# Editing a nanobody against a LAGLIDADG homing endonuclease

The surface this nanobody covers is mostly helical, with a patch of hydrophobic side chains bordered by charged ones. It belongs to a LAGLIDADG homing endonuclease from Coccomyxa viridis.

Target sequence: MGRYQHKMDSEDIVDKLRYVAGFFDIAGDARIEKGTRLLVSIDRPLASRPNLMRIKEMFGGLVLPSTRGWCVWKVYDDDAIRFVRFIKPHTRIKRRQLEAAEGFSMPASDIRLRRAA

Starting nanobody: QVQLQESGGGLVQAGGSLRLSCAASGRTYSIALMGWFRQAPGKEREFVAAIYTVLGSTYDADSVKGRFAISRDNAKNTVYLQMNSLKPEDTAVYYCAASERFYGPGDAEQYDYWGQGTQVTVSS

Backbone model:
């Protein structure tokens, strides 16, 4: 076999987004650090570190140790904005938090409705 | 396993237009991001434009903003690069690329799959 291991295989992108949204609904947070930086994070016990590494593989960012026995996945700025936009439709518990985070981010000129020129 | 096939390259005079196409086949349902890169002889590969398959948002390099537009069809397995107001400095081999990642649209290292390239030559 040479080309593939199952880690990069046939899962539908919607299934991947639902997987991550589930983790975010349980343990995620989206907030503005010091008025200027969007931060998205997911805190989990160390036993769940492989799940956070999968999220890092999909969305970038960092996985770091945090308080004793725990780890955190973090992403900032443009990567955080992209995360919010991708997973918001698939969240059930924290959708309003993601809506607020999206509303803070720079008016994305590429998303923006152009009112008459 | 995803295969990408570019088409639409050729010779065109400065000021002209071309439309490149990239057809994706194989396990395309895992593709989150598709993009175009280009490489002129003796130069490093350069990001041109990218589009996310789910959200449809697009990203363009500053050097082509306002002149090039990336899009995809409703079937969602083909992306296009509309190139207008072409200049001799746009001469390059254009590569289609695809990624299963949801980040890094301008970063070639994040793209998992690459086409063979199509030559675009802009004469003065």
């Amino acid at each position: 076999m040479g080309r593939y291991q199952h880690k990069m295989d046939s899962e539908d992108i919607v299934d991947k987004l639902r997987y991550v949204a589930g983790f975010f609904d349980i343990a995620g947070d989206a907030r503005i650090e010091k008025g200027t930086r969007l931060l998205v994070s997911i805190d989990r016990p160390l036993a769940s570190r492989p799940n956070l590494m999968r999220i890092k593989e999909m969305f970038g960012g960092l996985v770091l140790p945090s308080t004793r026995g725990w780890c955190v996945w973090k992403v900032y700025d443009d990567d955080a904005i992209r995360f919010v936009r991708f997973i918001k439709p698939h969240t059930r518990i924290k959708r309003r938090q993601l809506e607020a985070a999206e509303g803070f981010s720079m008016p994305a000129s590429d998303i923006r409705l152009r009112r008459a020129a | 396993q995803v295969q990408l096939q570019e088409s639409g390259g050729g010779l065109v005079q400065a000021g002209g237009s071309l439309r490149l196409s990239c057809a994706a086949s194989g396990r395309t349902y895992s593709i989150a991001l598709m993009g175009w890169f280009r490489q002129a002889p003796g130069k490093e590969r350069e990001f041109v434009a990218a589009i996310y398959t789910v959200l449809g948002s697009t990203y363009d390099a500053d050097s082509v903003k306002g002149r090039f537009a990336i899009s995809r069809d409703n079937a969602k397995n083909t992306v296009y690069l509309q190139m207008n107001s072409l200049k001799p400095e746009d001469t390059a081999v254009y590569y289609c690329a695809a990624s299963e990642r949801f980040y890094g649209p301008g970063d070639a290292e994040q793209y998992d799959y690459w086409g063979q390239g199509t030559q675009v030559t802009v004469s003065s």

Residues are numbered sequentially along each chain, not by an antibody scheme. Nothing here is measured in a lab: structures are predicted, and each effect is judged from the computed interface.

All three binding loops take part at the start. CDR1 lies along target E11 to I13, and CDR2 meets target I13, R82, R85 and F86. CDR3 covers the hydrophobic patch, and its E100 forms a salt bridge with target K16. Each mutant is built from and compared with the best design so far, called the reference. Only an edit that improves on it is kept.

## Y to R at position 103

Binder Y103, in CDR3, rests against target M58, F59 and G60. With arginine there, predicted binding is far weaker. No reliable pose emerges, so any reason is tentative, but a positive charge may be unwelcome near target R82.

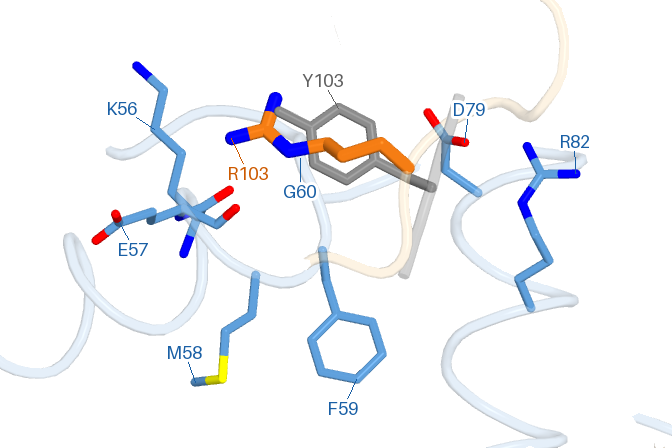
Y to R at 103, overlaid on the earlier pose, with the old side chain gray, the new one orange and target residues, including M58, F59 and R82, blue. These views use one predicted model apiece and draw its polar contacts as dashes; the text goes by what most predictions agree on, which may be fewer bonds.

## Y to F at position 113

Binder Y113, in CDR3, has no consistent contact with the target. Removing its hydroxyl leaves predicted binding about the same. The phenylalanine also finds no steady partner, which probably explains the tolerance, although binder V54 gains a contact with target L17.

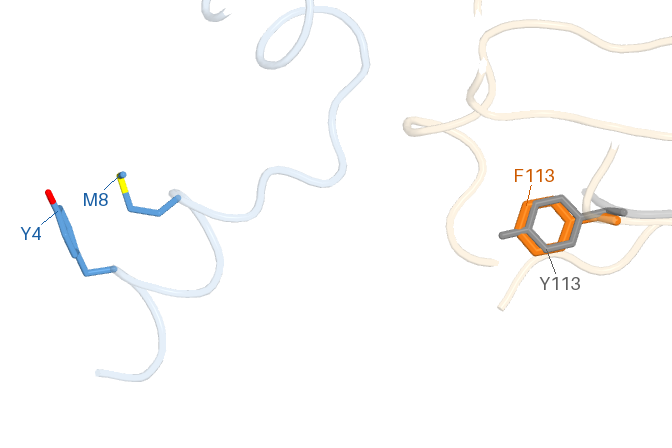
Y to F at 113, with target Y4 and M8.

## F to E at position 102

Binder F102, in CDR3, nestles among target I13, L17, M58, F59 and F86, and its backbone hydrogen-bonds to that of M58. Glutamate is predicted to destabilize the complex greatly. The nanobody cannot be placed with confidence, plausibly because burying a charge among hydrophobic residues costs hydration and offers little in return.

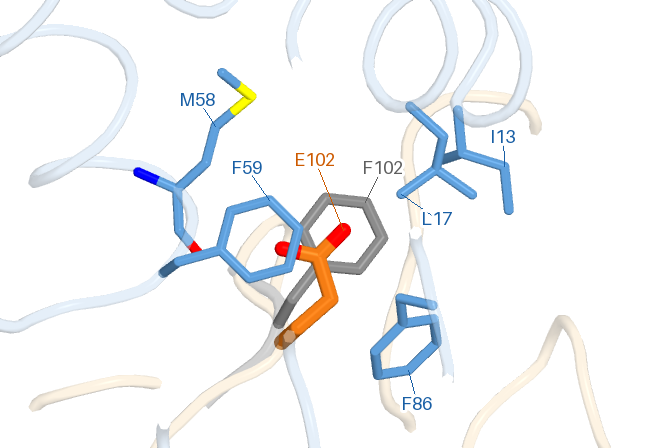
F to E at 102, overlaid on the earlier pose, with target I13, L17, M58, F59 and F86.

## G to P at position 104

Binder G104, in CDR3, only grazes target D79 and R82. The proline mutant is predicted to bind more weakly. It docks differently, with proline against target H6 and K7. Glycine allows backbone angles that proline forbids, so the edit may distort the loop.

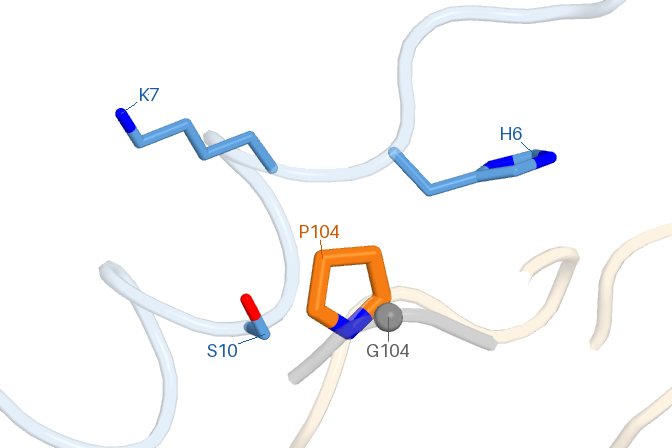
G to P at 104, with the old binder overlaid on the new pose near target H6, K7 and S10.

## I to F at position 31

Binder I31, in CDR1, makes only glancing contact with target I13. Predicted binding is much weaker with phenylalanine, and no dependable pose is found. So slight a contact does not explain the loss; perhaps the ring disturbs the loop's own packing.

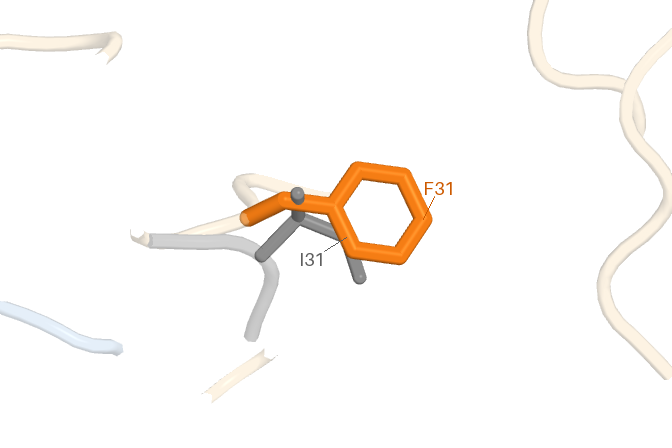
I to F at 31, overlaid on the earlier pose, with no target residue close enough to draw.

## Y to F at position 103

This edit removes the hydroxyl from binder Y103, which lies on target M58, F59 and G60. It is predicted to destabilize the complex. The nanobody adopts another pose, where the ring merely brushes target S10. The tyrosine's contacts do not reveal why its hydroxyl should matter.

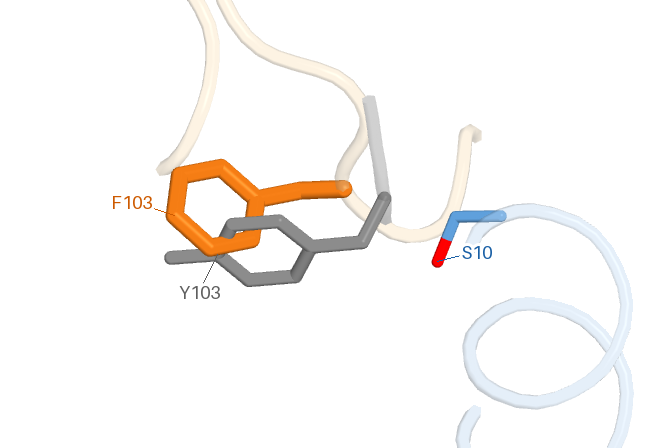
Y to F at 103, with the old binder overlaid on the new pose near target S10.

## Y to W at position 52

Binder Y52, in CDR2, leans on target R82 and F86. With tryptophan, the nanobody is predicted to bind far more weakly. Its placement becomes uncertain, possibly because the double ring is too large for this space.

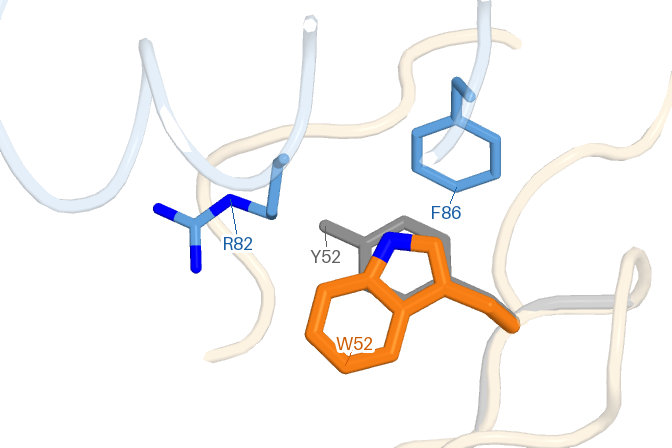
Y to W at 52, overlaid on the earlier pose, with target R82 and F86.

## L to D at position 55

Binder L55, in CDR2, touches target R85 and F86. Aspartate makes predicted binding stronger, and this mutant becomes the reference. D55 forms a salt bridge with R85 while staying against F86, so charge pairing is the likely benefit. The pose also shifts, bringing binder A32, V54 and P105 against target I13, L17 and R82, respectively.

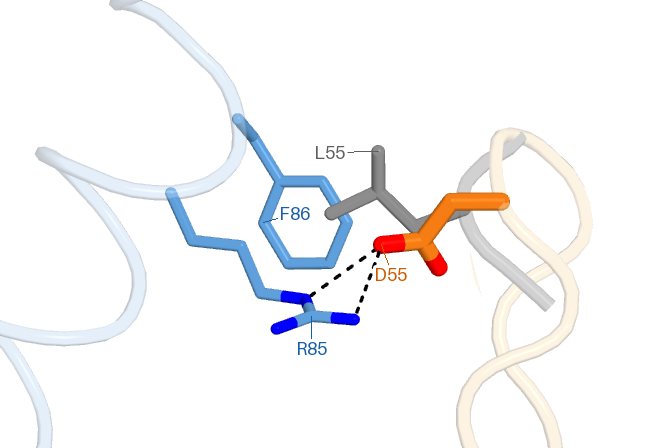
L to D at 55, with the old binder overlaid on the new pose near target R85 and F86.

## T to A at position 58

Binder T58, in CDR2, skims target R115 and A116. Alanine is predicted to destabilize the complex severely. It has no steady contact, and in the shifted pose binder V54 trades target I13 for F86, while binder E100 loses its salt bridge to target K16. Threonine may help indirectly, by shaping its loop.

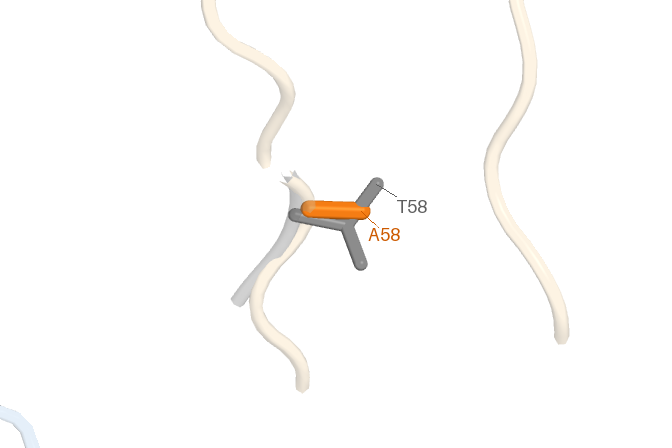
T to A at 58, with the old binder overlaid on the new pose and no target residue close enough to draw.

## D to A at position 55

Binder D55 pairs with target R85 and touches F86. Trimming it to alanine makes predicted binding far weaker, leaving no trustworthy pose. Alanine presumably supplies neither the charge of aspartate nor the packing surface of leucine.

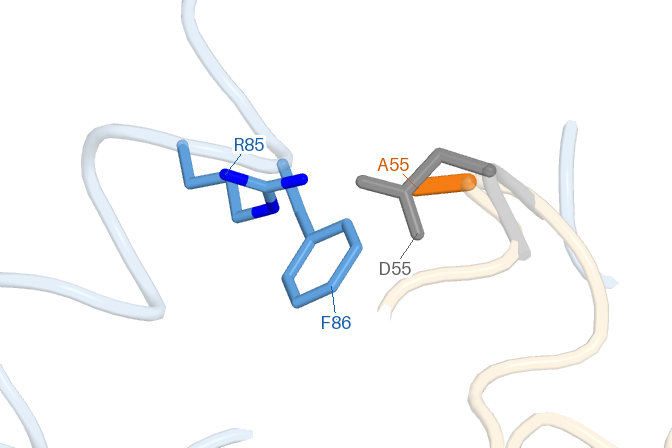
D to A at 55, overlaid on the earlier pose, with target R85 and F86.

## Y to W at position 103

Binder Y103 still covers target M58, F59 and G60. Predicted binding is essentially unchanged with tryptophan, so tyrosine stays. The new ring keeps F59 and G60 and hydrogen-bonds to the backbone of target E57, which may offset the lost M58 contact.

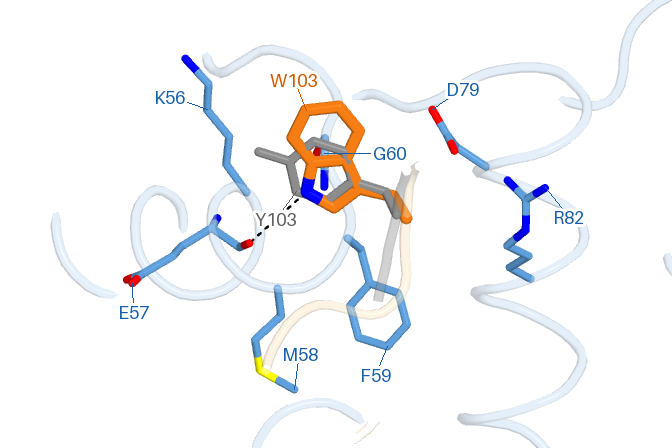
Y to W at 103, with target K56 through G60, D79 and R82.

## A to Q at position 32

Binder A32, in CDR1, sits against target I13. The glutamine mutant is predicted to bind much more weakly. It has no convincing pose, perhaps because a longer, polar side chain fits poorly beside that isoleucine.

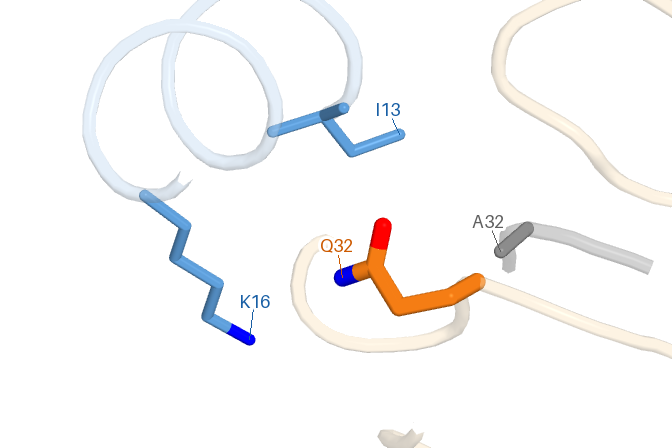
A to Q at 32, with target I13 and K16.

## Y to H at position 29

Binder Y29, in CDR1, lies against target E11 and D12 and shares a backbone hydrogen bond with I13. Histidine is predicted to stabilize the complex, and it joins D55 in the reference. H29 keeps D12 and the backbone bond. Binder V54 moves from target I13 to F86, and binder A32 and P105 lose their contacts. A smaller polar ring may suit this acidic loop, though the contacts do not clearly explain the gain.

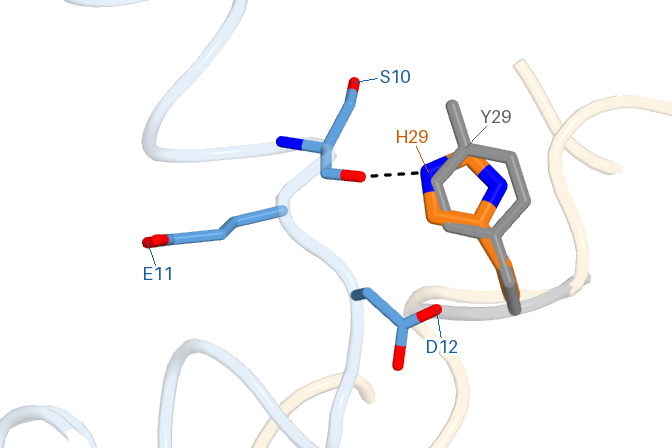
Y to H at 29, with the old binder overlaid on the new pose near target S10, E11 and D12.

## Y to W at position 103, alongside H29

Tryptophan again replaces binder Y103 over target M58, F59 and G60. This time predicted binding is weaker. W103 makes the same contacts as before, but the pose shifts: binder A32 regains target I13, and binder T58 forms a backbone hydrogen bond with target R115. These additions do not explain the loss, and the edit's effect appears to depend on the rest of the binder.

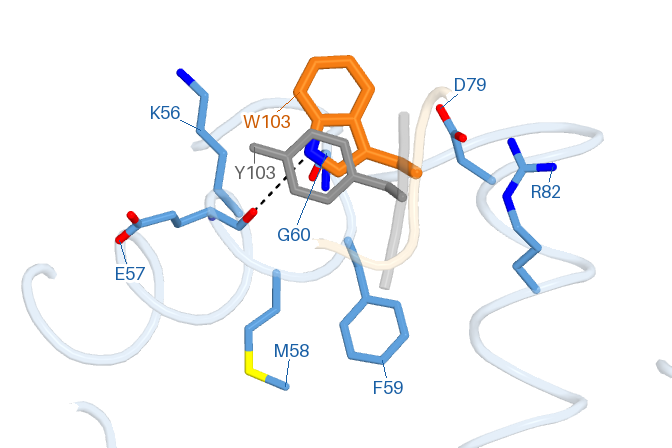
Y to W at 103 in the H29 design, with target K56 through G60, D79 and R82.

## S to Y at position 30

Binder S30, in CDR1, lightly touches target E11, I13 and K16. Tyrosine is predicted to destabilize the complex sharply. No clear pose remains, suggesting that the bulky ring may crowd CDR1 away from the target.

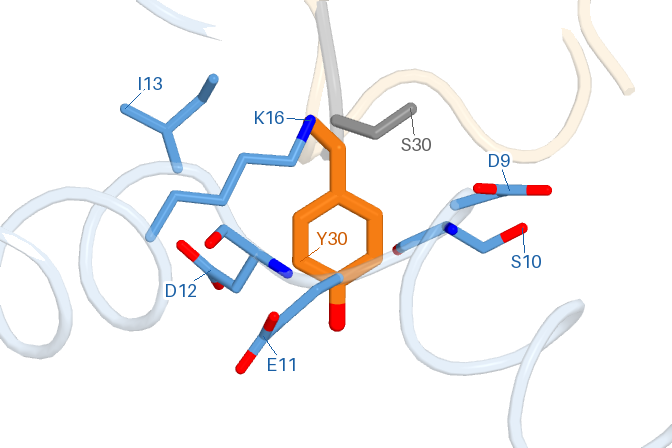
S to Y at 30, overlaid on the earlier pose, with target D9 through I13 and K16.

## Y to P at position 103

Proline removes the aromatic ring that binder Y103 lays on target M58, F59 and G60. Predicted binding holds about level, and the reference is unchanged. In a shifted pose, the proline backbone hydrogen-bonds to target R82, binder Y59 hydrogen-bonds to target R85, and binder A32 and V54 meet target I13. These contacts may compensate for the missing ring.

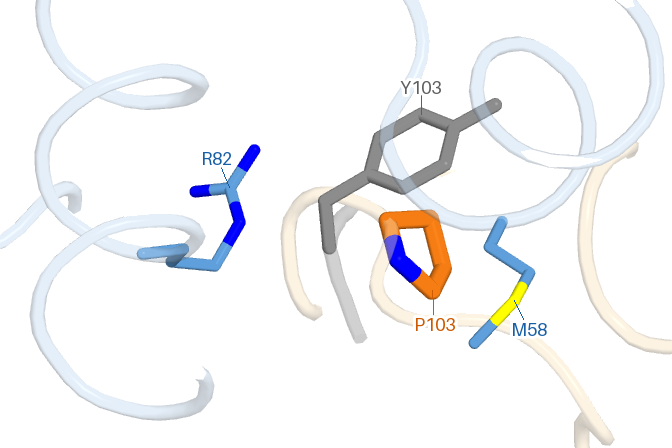
Y to P at 103, with the old binder overlaid on the new pose near target M58 and R82.

## P to Q at position 105

Binder P105, in CDR3, has no lasting target contact in the reference. The glutamine mutant is predicted to bind more tightly, and the edit is kept. Q105 hydrogen-bonds to target R82, probably because its flexible amide can reach the arginine and accept a bond.

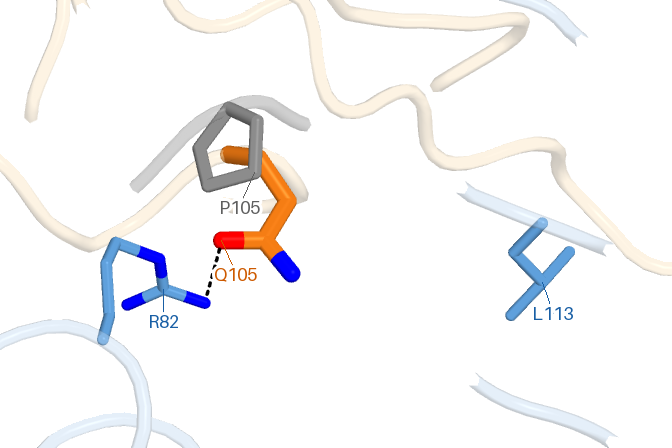
P to Q at 105, with target R82 and L113.

## What this target wants from a binder

The best design combines Y to H at position 29, L to D at position 55 and P to Q at position 105. It is predicted to bind far more tightly than the start, with a confidently modelled interface.

Final nanobody: QVQLQESGGGLVQAGGSLRLSCAASGRTHSIALMGWFRQAPGKEREFVAAIYTVDGSTYDADSVKGRFAISRDNAKNTVYLQMNSLKPEDTAVYYCAASERFYGQGDAEQYDYWGQGTQVTVSS

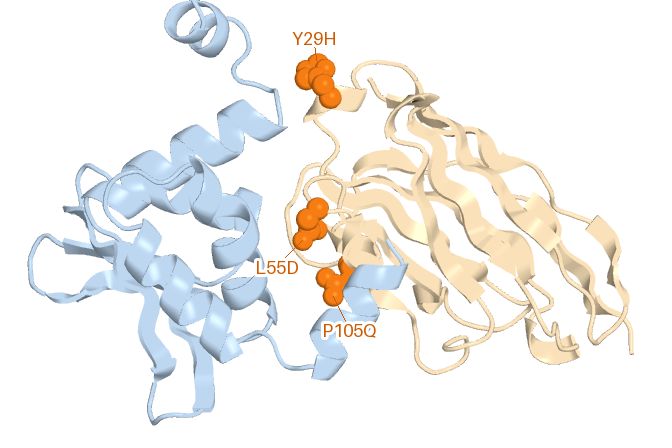
The whole final complex, with the target pale blue, the binder pale orange and the side chains changed from the start as orange spheres.

The predictions favor a hydrophobic center with polar partners around it. Binder F102 fills the patch formed by target I13, L17, M58, F59 and F86, with binder Y52 and V54 packing alongside. The target's basic rim suits acids and hydrogen-bond acceptors: binder D55 and S57 engage target R85, binder Y59 and Q105 engage target R82, and binder E100 pairs with target K16. Beside target D12, histidine is preferred to tyrosine at binder position 29.

Within the binder, the predictions disfavor glutamate at 102, arginine at 103, proline at 104, alanine at 55 or 58, and the bulkier residues tried at 30, 31, 32 and 52. Position 103 need not be aromatic, but nothing tried there improves on tyrosine. Light contact does not make a position safe to edit, since several of the largest predicted losses come from residues that hardly reach the target.